User: The target is the 8.4 kDa cro protein.

Target sequence: MTSIAPPLPDASATTIEALIQDCGGVSVVARALKLSRQSVWEWLERGRLPWSELDGRTQYAPVLAGMQRELSLSVDDIRRIGLTI

Starting binder sequence: MSEERERILRGFFTLMRMMMEEVGPIPEVERKFRRMAEELASNSSLSEEQLKEILFELLTEFYKELRREAAKLKSQ

Backbone model:
């Protein structure tokens, strides 16, 4: 039963760009979160979610987790994107 | 300690520095969390994945404490 198929991407390898594309793209994500497209572009440029997501002032990661099409990152996985730990 | 563990620890310190650049440095909070991270990275009983998981939780607590202490100074 052991498969030789490529391993699934792990959370440490997933980029914000890959996640946003899997969620339907910048415009779709911005609309879903009630944010400007510029805000989502800033995440792409930085390679991470804003620090407010870490301390609970925002809850973007739970919404993104529910929007994934092919990926299956957890909320914590999404919050870690770009943090190198 | 292994090369990978050193890289993980340096990543943690880099994130602490970035957070302090935004919020403001609080030396005693920085020293406390730096020491804790160093002890965790040196703990051979932790796998690299376990170390990453624990350091991520530690980073979250650092940010919260950093913000709390910085807010106290601004209110003085």
């Amino acid at each position: 039963m052991t498969s030789i198929a490529p391993p699934l991407p792990d959370a440490s390898a997933t980029t914000i760009e890959a996640l946003i594309q899997d969620c339907g793209g910048v415009s779709v994500v911005a609309r879903a979160l009630k944010l400007s497209r510029q805000s989502v572009w800033e995440w792409l440029e930085r390679g991470r979610l804003p620090w407010s997501e870490l301390d609970g002032r925002t809850q973007y990661a739970p919404v993104l987790a529910g929007m994934q099409r092919e990926l299956s990152l957890s909320v914590d996985d999404i919050r870690r994107i770009g943090l190198t730990i | 300690m292994s090369e990978e563990r050193e890289r993980i620890l340096r990543g943690f310190f880099t994130l602490m520095r970035m957070m302090m650049e935004e919020v403001g440095p609080i030396p005693e909070v920085e020293r406390k969390f730096r020491r804790m991270a160093e002890e965790l990275a040196s703990n051979s009983s932790l796998s690299e994945e376990q170390l990453k998981e624990i350091l991520f939780e530690l980073l979250t607590e650092f940010y919260k404490e950093l913000r709390r202490e910085a807010a106290k100074l601004k209110s003085q």

Advisor: All structures and outcomes here come from computation, with no experimental measurement behind them.

User: What does R67K do to the binder?

Advisor: R67K scores below the starting design. R67, on helix 3, forms a salt bridge with target D55 and lies against target R57 despite their like charges. With lysine, no binding mode is reliably predicted. The charge is retained, so arginine's reach or its flat guanidinium group may be what matters.

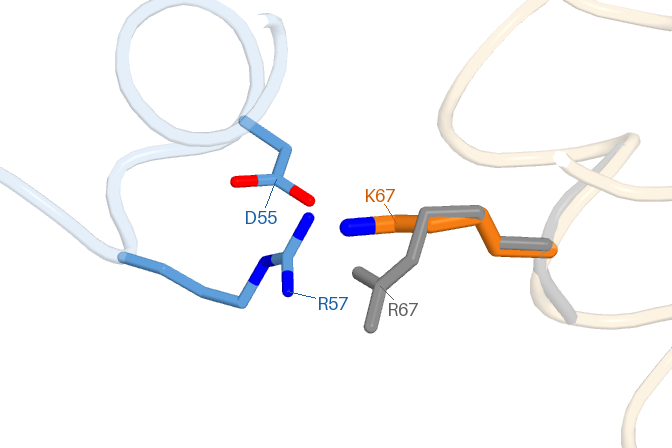
R67K overlaid on the earlier pose near target D55 and R57, with the old side chain gray, the new one orange and target residues blue. Only one of the repeated predictions is pictured each time, with dashes for its possible hydrogen bonds; only those that persist from model to model count as bonds in the text.

User: What about L15R + F56H?

Advisor: The pair is predicted to be deleterious. L15, on helix 1, touches target L83 and I85, while F56, on helix 3, contacts both of those plus target L54 and R80. The variant has no dependable placement. Polar side chains probably suit this largely hydrophobic patch poorly, though neither substitution can be blamed individually.

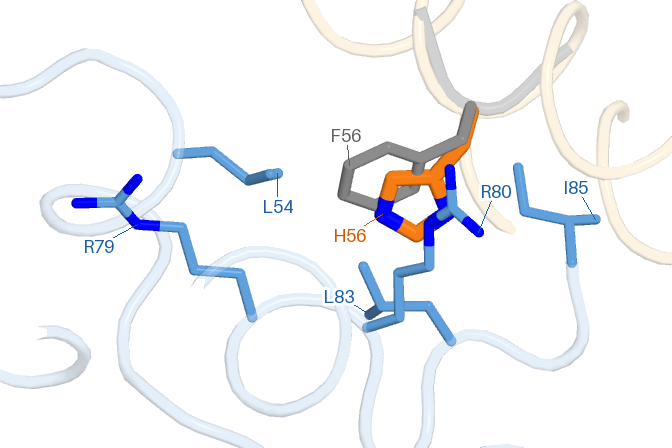
F56H overlaid on the earlier pose, with target L54, R79, R80, L83 and I85.

User: How does F56Y fare?

Advisor: It is inferior by the score. Tyrosine keeps the ring that nestles among target L54, R80, L83 and I85, yet the model cannot settle on a complex. The added hydroxyl may lack room or a hydrogen-bonding partner there.

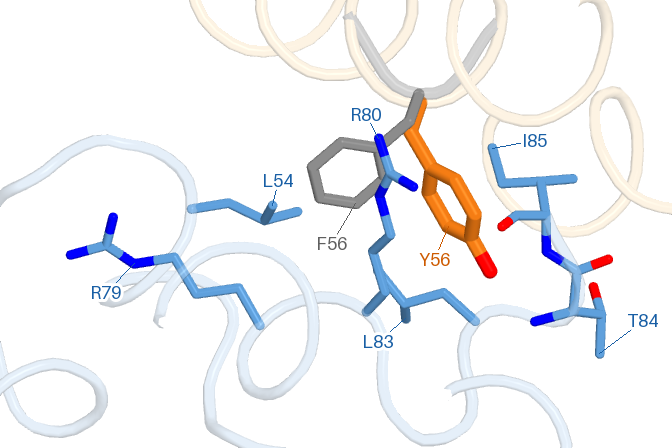
F56Y overlaid on the earlier pose, with target L54, R79, R80, L83, T84 and I85.

User: And E53Q + F56D?

Advisor: This variant scores below the starting design. E53Q removes the charge that pairs with target R80, and F56D replaces a well-packed ring with a small carboxylate. The resulting pose is uncertain. Either the lost salt bridge or a charge among hydrophobic residues could be responsible.

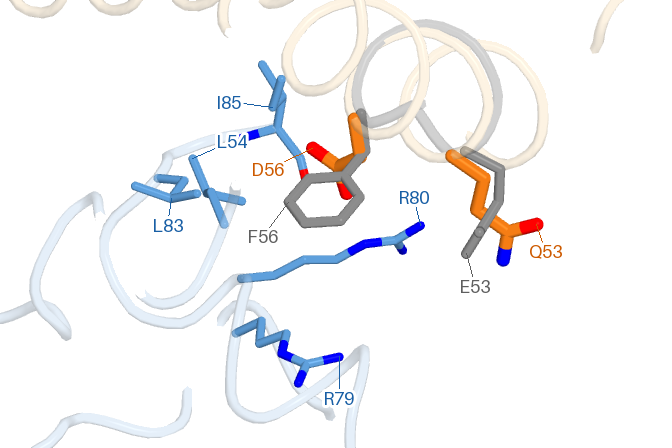
E53Q + F56D overlaid on the earlier pose, with target L54, R79, R80, L83 and I85.

User: What happens with R67E?

Advisor: R67E is predicted to be deleterious. Glutamate could in principle attract target R57, but it gives up the salt bridge to target D55 and would repel that residue. No convincing pose emerges. Since lysine also falls short, the position appears to prefer arginine specifically.

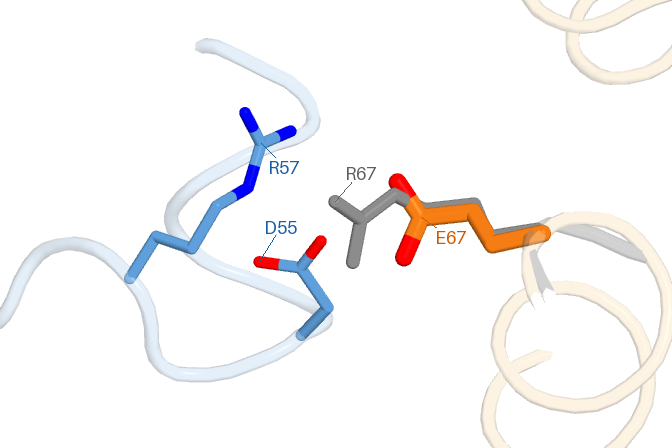
R67E overlaid on the earlier pose, with target D55 and R57.

User: How does L15T compare?

Advisor: L15T is superior by the score and becomes the running best. Leucine contacts target L83 and I85, whereas the smaller threonine touches target W51. The salt bridge from binder E53 to target R80 also disappears. These contact changes offer no clear explanation for the gain.

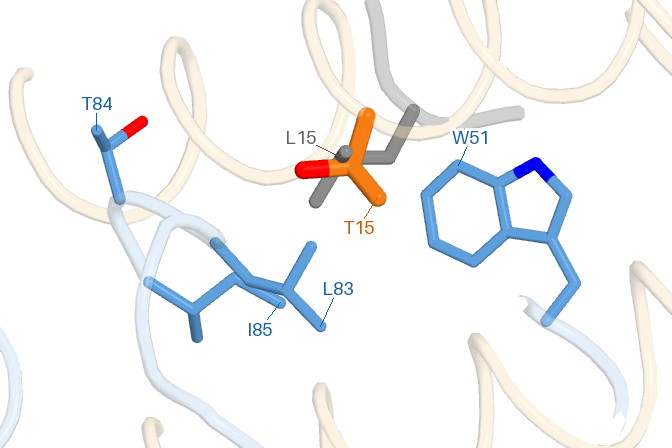
L15T with target W51, L83, T84 and I85.

User: What does T15L + T60V do?

Advisor: It scores above the running best and is carried forward. The restored L15 returns from target W51 to L83 and I85. On helix 3, T60 only grazes target L54, but V60 rests against it. Binder I8 and L55 gain contact with target I85, and E53 regains its salt bridge. Meanwhile, binder F56 loses target L54 and R79, and binder L59 loses target I85.

This design differs from the start only by T60V, so its advantage over the start belongs to valine. Exchanging a hydroxyl for a methyl plausibly makes a better partner for the target's leucine.

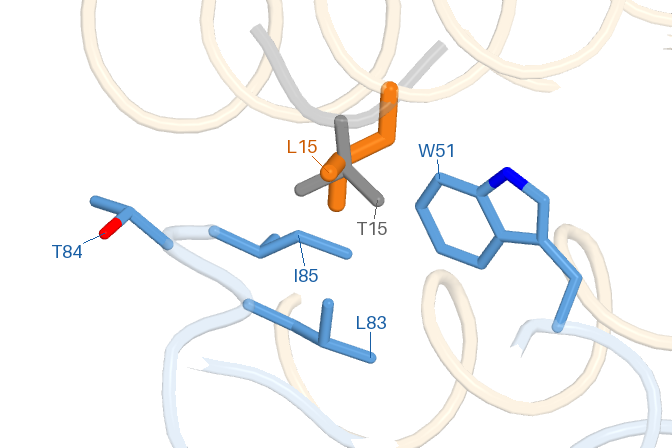
T15L with target W51, L83, T84 and I85.

User: What is the effect of R7Q?

Advisor: R7Q is inferior to the running best by the score. Neither arginine nor glutamine keeps a steady contact with the target from this spot on helix 1, so the contacts leave the result unexplained.

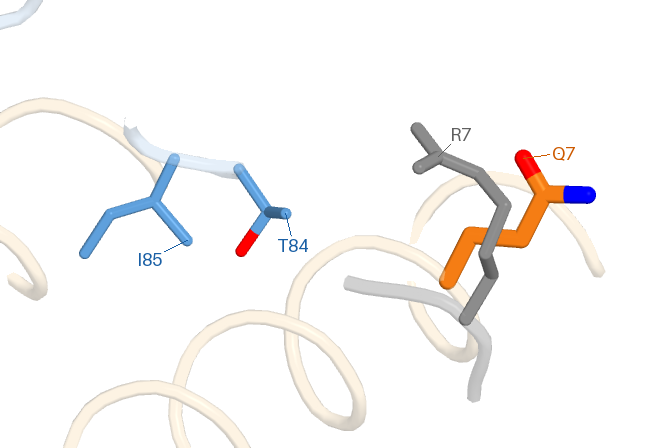
R7Q with target T84 and I85.

User: And M19K?

Advisor: M19K is predicted to be strongly deleterious. M19, on helix 1, lies against target W51, and with lysine the binder has no reliable docked position. Lysine is similarly long and flexible, but its charged tip is probably costly to bury beside the tryptophan.

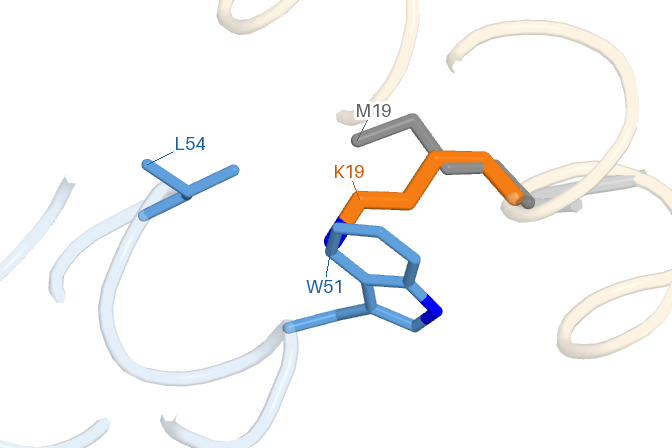
M19K overlaid on the earlier pose, with target W51 and L54.

User: How does K52D + F56H fare?

Advisor: It scores far below the running best. K52, on helix 3, leans on target I85, and F56 now contacts target R80, L83 and I85. The variant's placement is unresolved. Aspartate shortens the side chain and reverses its charge, while histidine makes the ring more polar; this pair cannot separate those effects.

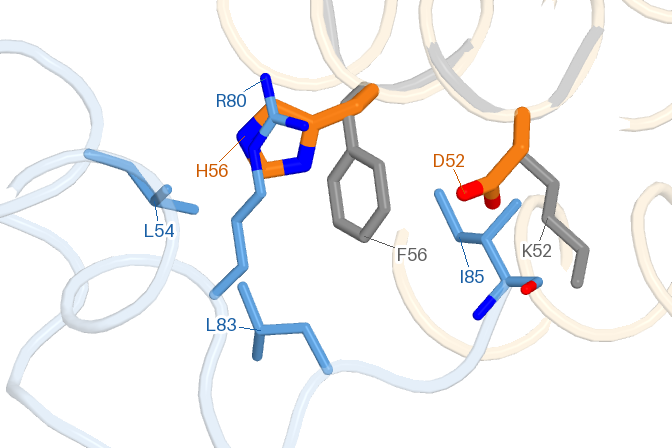
K52D + F56H overlaid on the earlier pose, with target L54, R80, L83 and I85.

User: What about L55Y?

Advisor: By the score, L55Y is far inferior. Binder L55, on helix 3, touches target I85, and tyrosine leaves the complex without a trustworthy model. The larger ring may crowd I85 or disturb the packing of the binder's own helices.

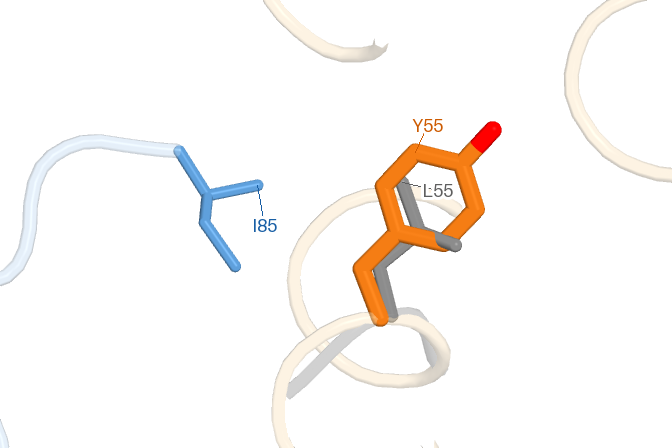
L55Y overlaid on the earlier pose, with target I85.

User: What does F56H do alone?

Advisor: It is predicted to be strongly deleterious. Phenylalanine's contacts with target R80, L83 and I85 give way to an uncertain pose. Histidine is thus damaging without a second substitution. Together with the tyrosine result, this suggests that the site needs a fully nonpolar ring.

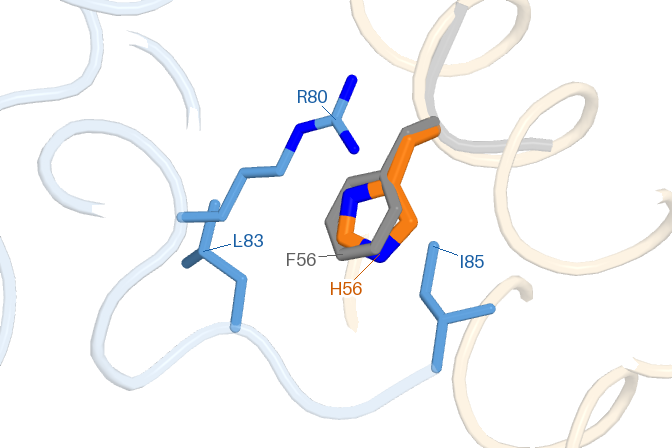
F56H overlaid on the earlier pose, with target R80, L83 and I85.

User: How does I8S compare?

Advisor: I8S scores above the running best and replaces it. Both isoleucine and serine touch target I85 from helix 1. A smaller side chain may accommodate the end of the target chain more easily, but the contacts themselves do not reveal the reason.

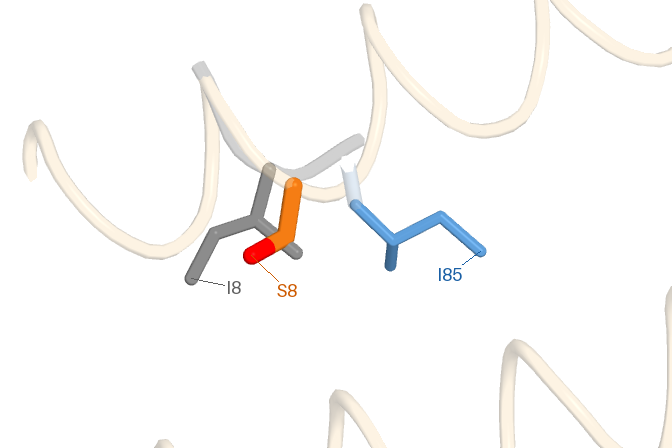
I8S with target I85.

User: And M19I + E22D?

Advisor: The pair is predicted to be neutral, so the running best stays. I19 contacts target W51 as methionine does. E22, also on helix 1, hydrogen-bonds to W51, whereas the shorter D22 simply rests against it. That bond appears dispensable in this combination, although the two substitutions could offset each other.

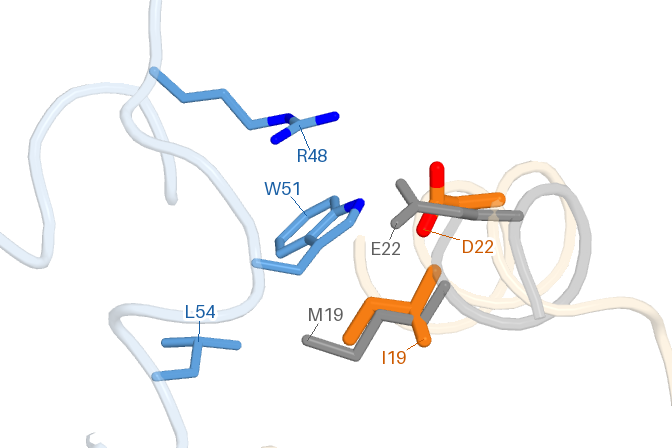
M19I + E22D with target R48, W51 and L54.

User: What happens with K52R?

Advisor: K52R scores about level with the running best and is not adopted. Arginine keeps lysine's contact with target I85. Both offer a long aliphatic stem and a positive tip, which probably makes them interchangeable here.

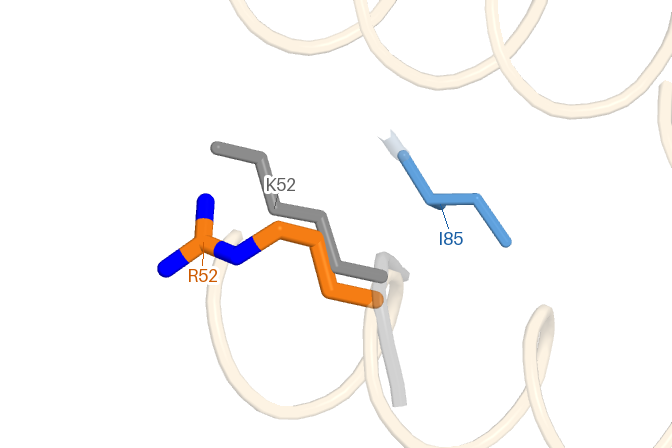
K52R with target I85.

User: What about S8A + E53P?

Advisor: This variant is inferior by the score. A8 still touches target I85, as serine does, but P53 hardly reaches target R80, so glutamate's salt bridge is gone. Proline could also distort helix 3. That makes E53P the likelier cause, though it is not tested alone.

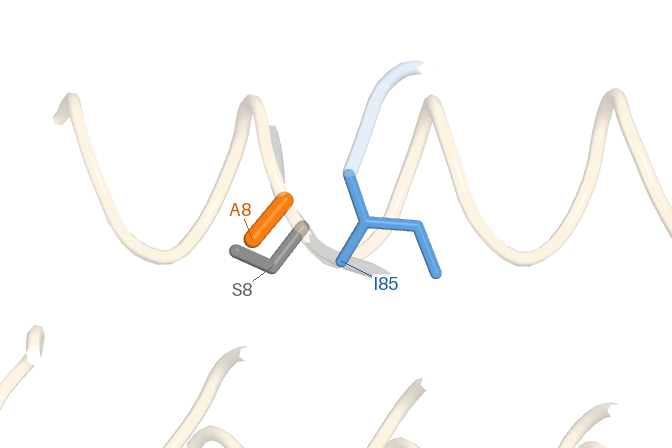
S8A with target I85.

User: How does V60H fare?

Advisor: V60H scores far below the running best. Histidine keeps valine's contact with target L54 and adds a hydrogen bond to that residue's backbone. The bond may not repay the cost of fitting a larger, polar ring where a compact hydrophobic group sits well.

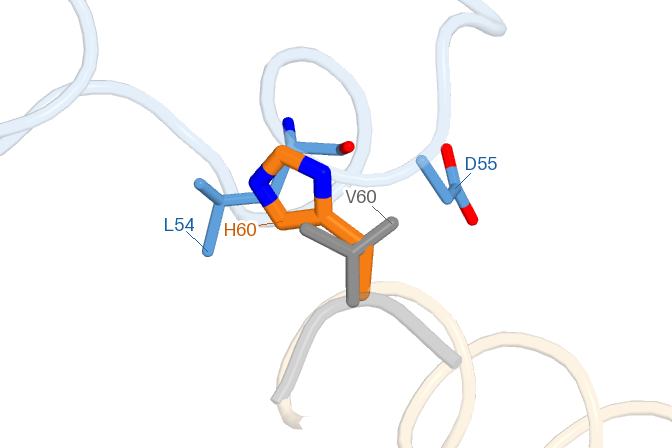
V60H with target L54 and D55.

User: And L15Q + L59W?

Advisor: The combination is predicted to be strongly deleterious. Q15 keeps leucine's contact with target L83, loses I85 and hydrogen-bonds to target T84. On helix 3, L59 touches target L54, while W59 also reaches target W51 and I85.

Elsewhere, binder G11 gains a backbone hydrogen bond to target T84, F12 meets target I85, and E22 rests against target W51. However, binder S8 and K52 lose target I85, and M18 loses target W51. The new contacts seem to displace a better arrangement, though neither substitution's share is known.

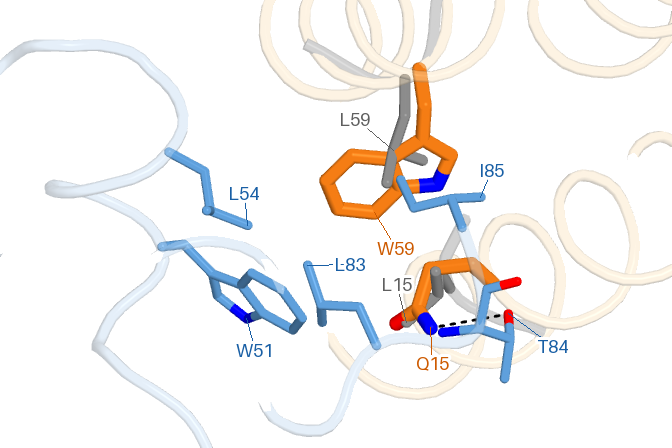
L15Q + L59W with target W51, L54, L83, T84 and I85.

User: Which design is best overall?

Advisor: The design carrying I8S + T60V is far superior to the start by the score, and its interface is predicted with confidence.

Final binder sequence: MSEERERSLRGFFTLMRMMMEEVGPIPEVERKFRRMAEELASNSSLSEEQLKEILFELLVEFYKELRREAAKLKSQ

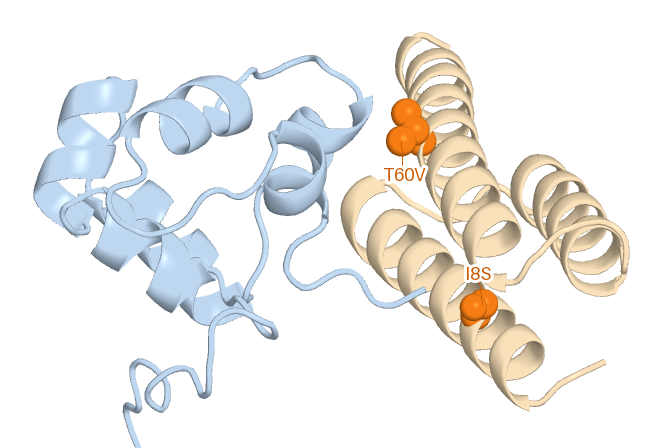
The final complex, with the target pale blue, the binder pale orange and the side chains that differ from the start as orange spheres.

User: What does this target want from a binder?

Advisor: The predictions favor hydrophobic packing supported by salt bridges. Around target L83 and I85, they favor phenylalanine at binder position 56, leucine at 55, a small serine at 8, and lysine or arginine at 52. L15 also serves this patch, although threonine is superior in the starting background.

Target L54 is covered by binder L59 and a compact, nonpolar V60. Target W51 is met by binder M18, M19, Y63 and E22, with I19 and D22 tolerated together. Binder R67 pairs with target D55, helped by contacts from Y63 and K64. Binder E53 pairs with target R80, though one variant improves without that bridge.

The predictions argue against polar replacements for F56, lysine at 19, bulky rings at 55 or 60, lysine or glutamate at 67, and glutamine at 7. They give no reason to add hydrogen bonds at the expense of a close hydrophobic fit.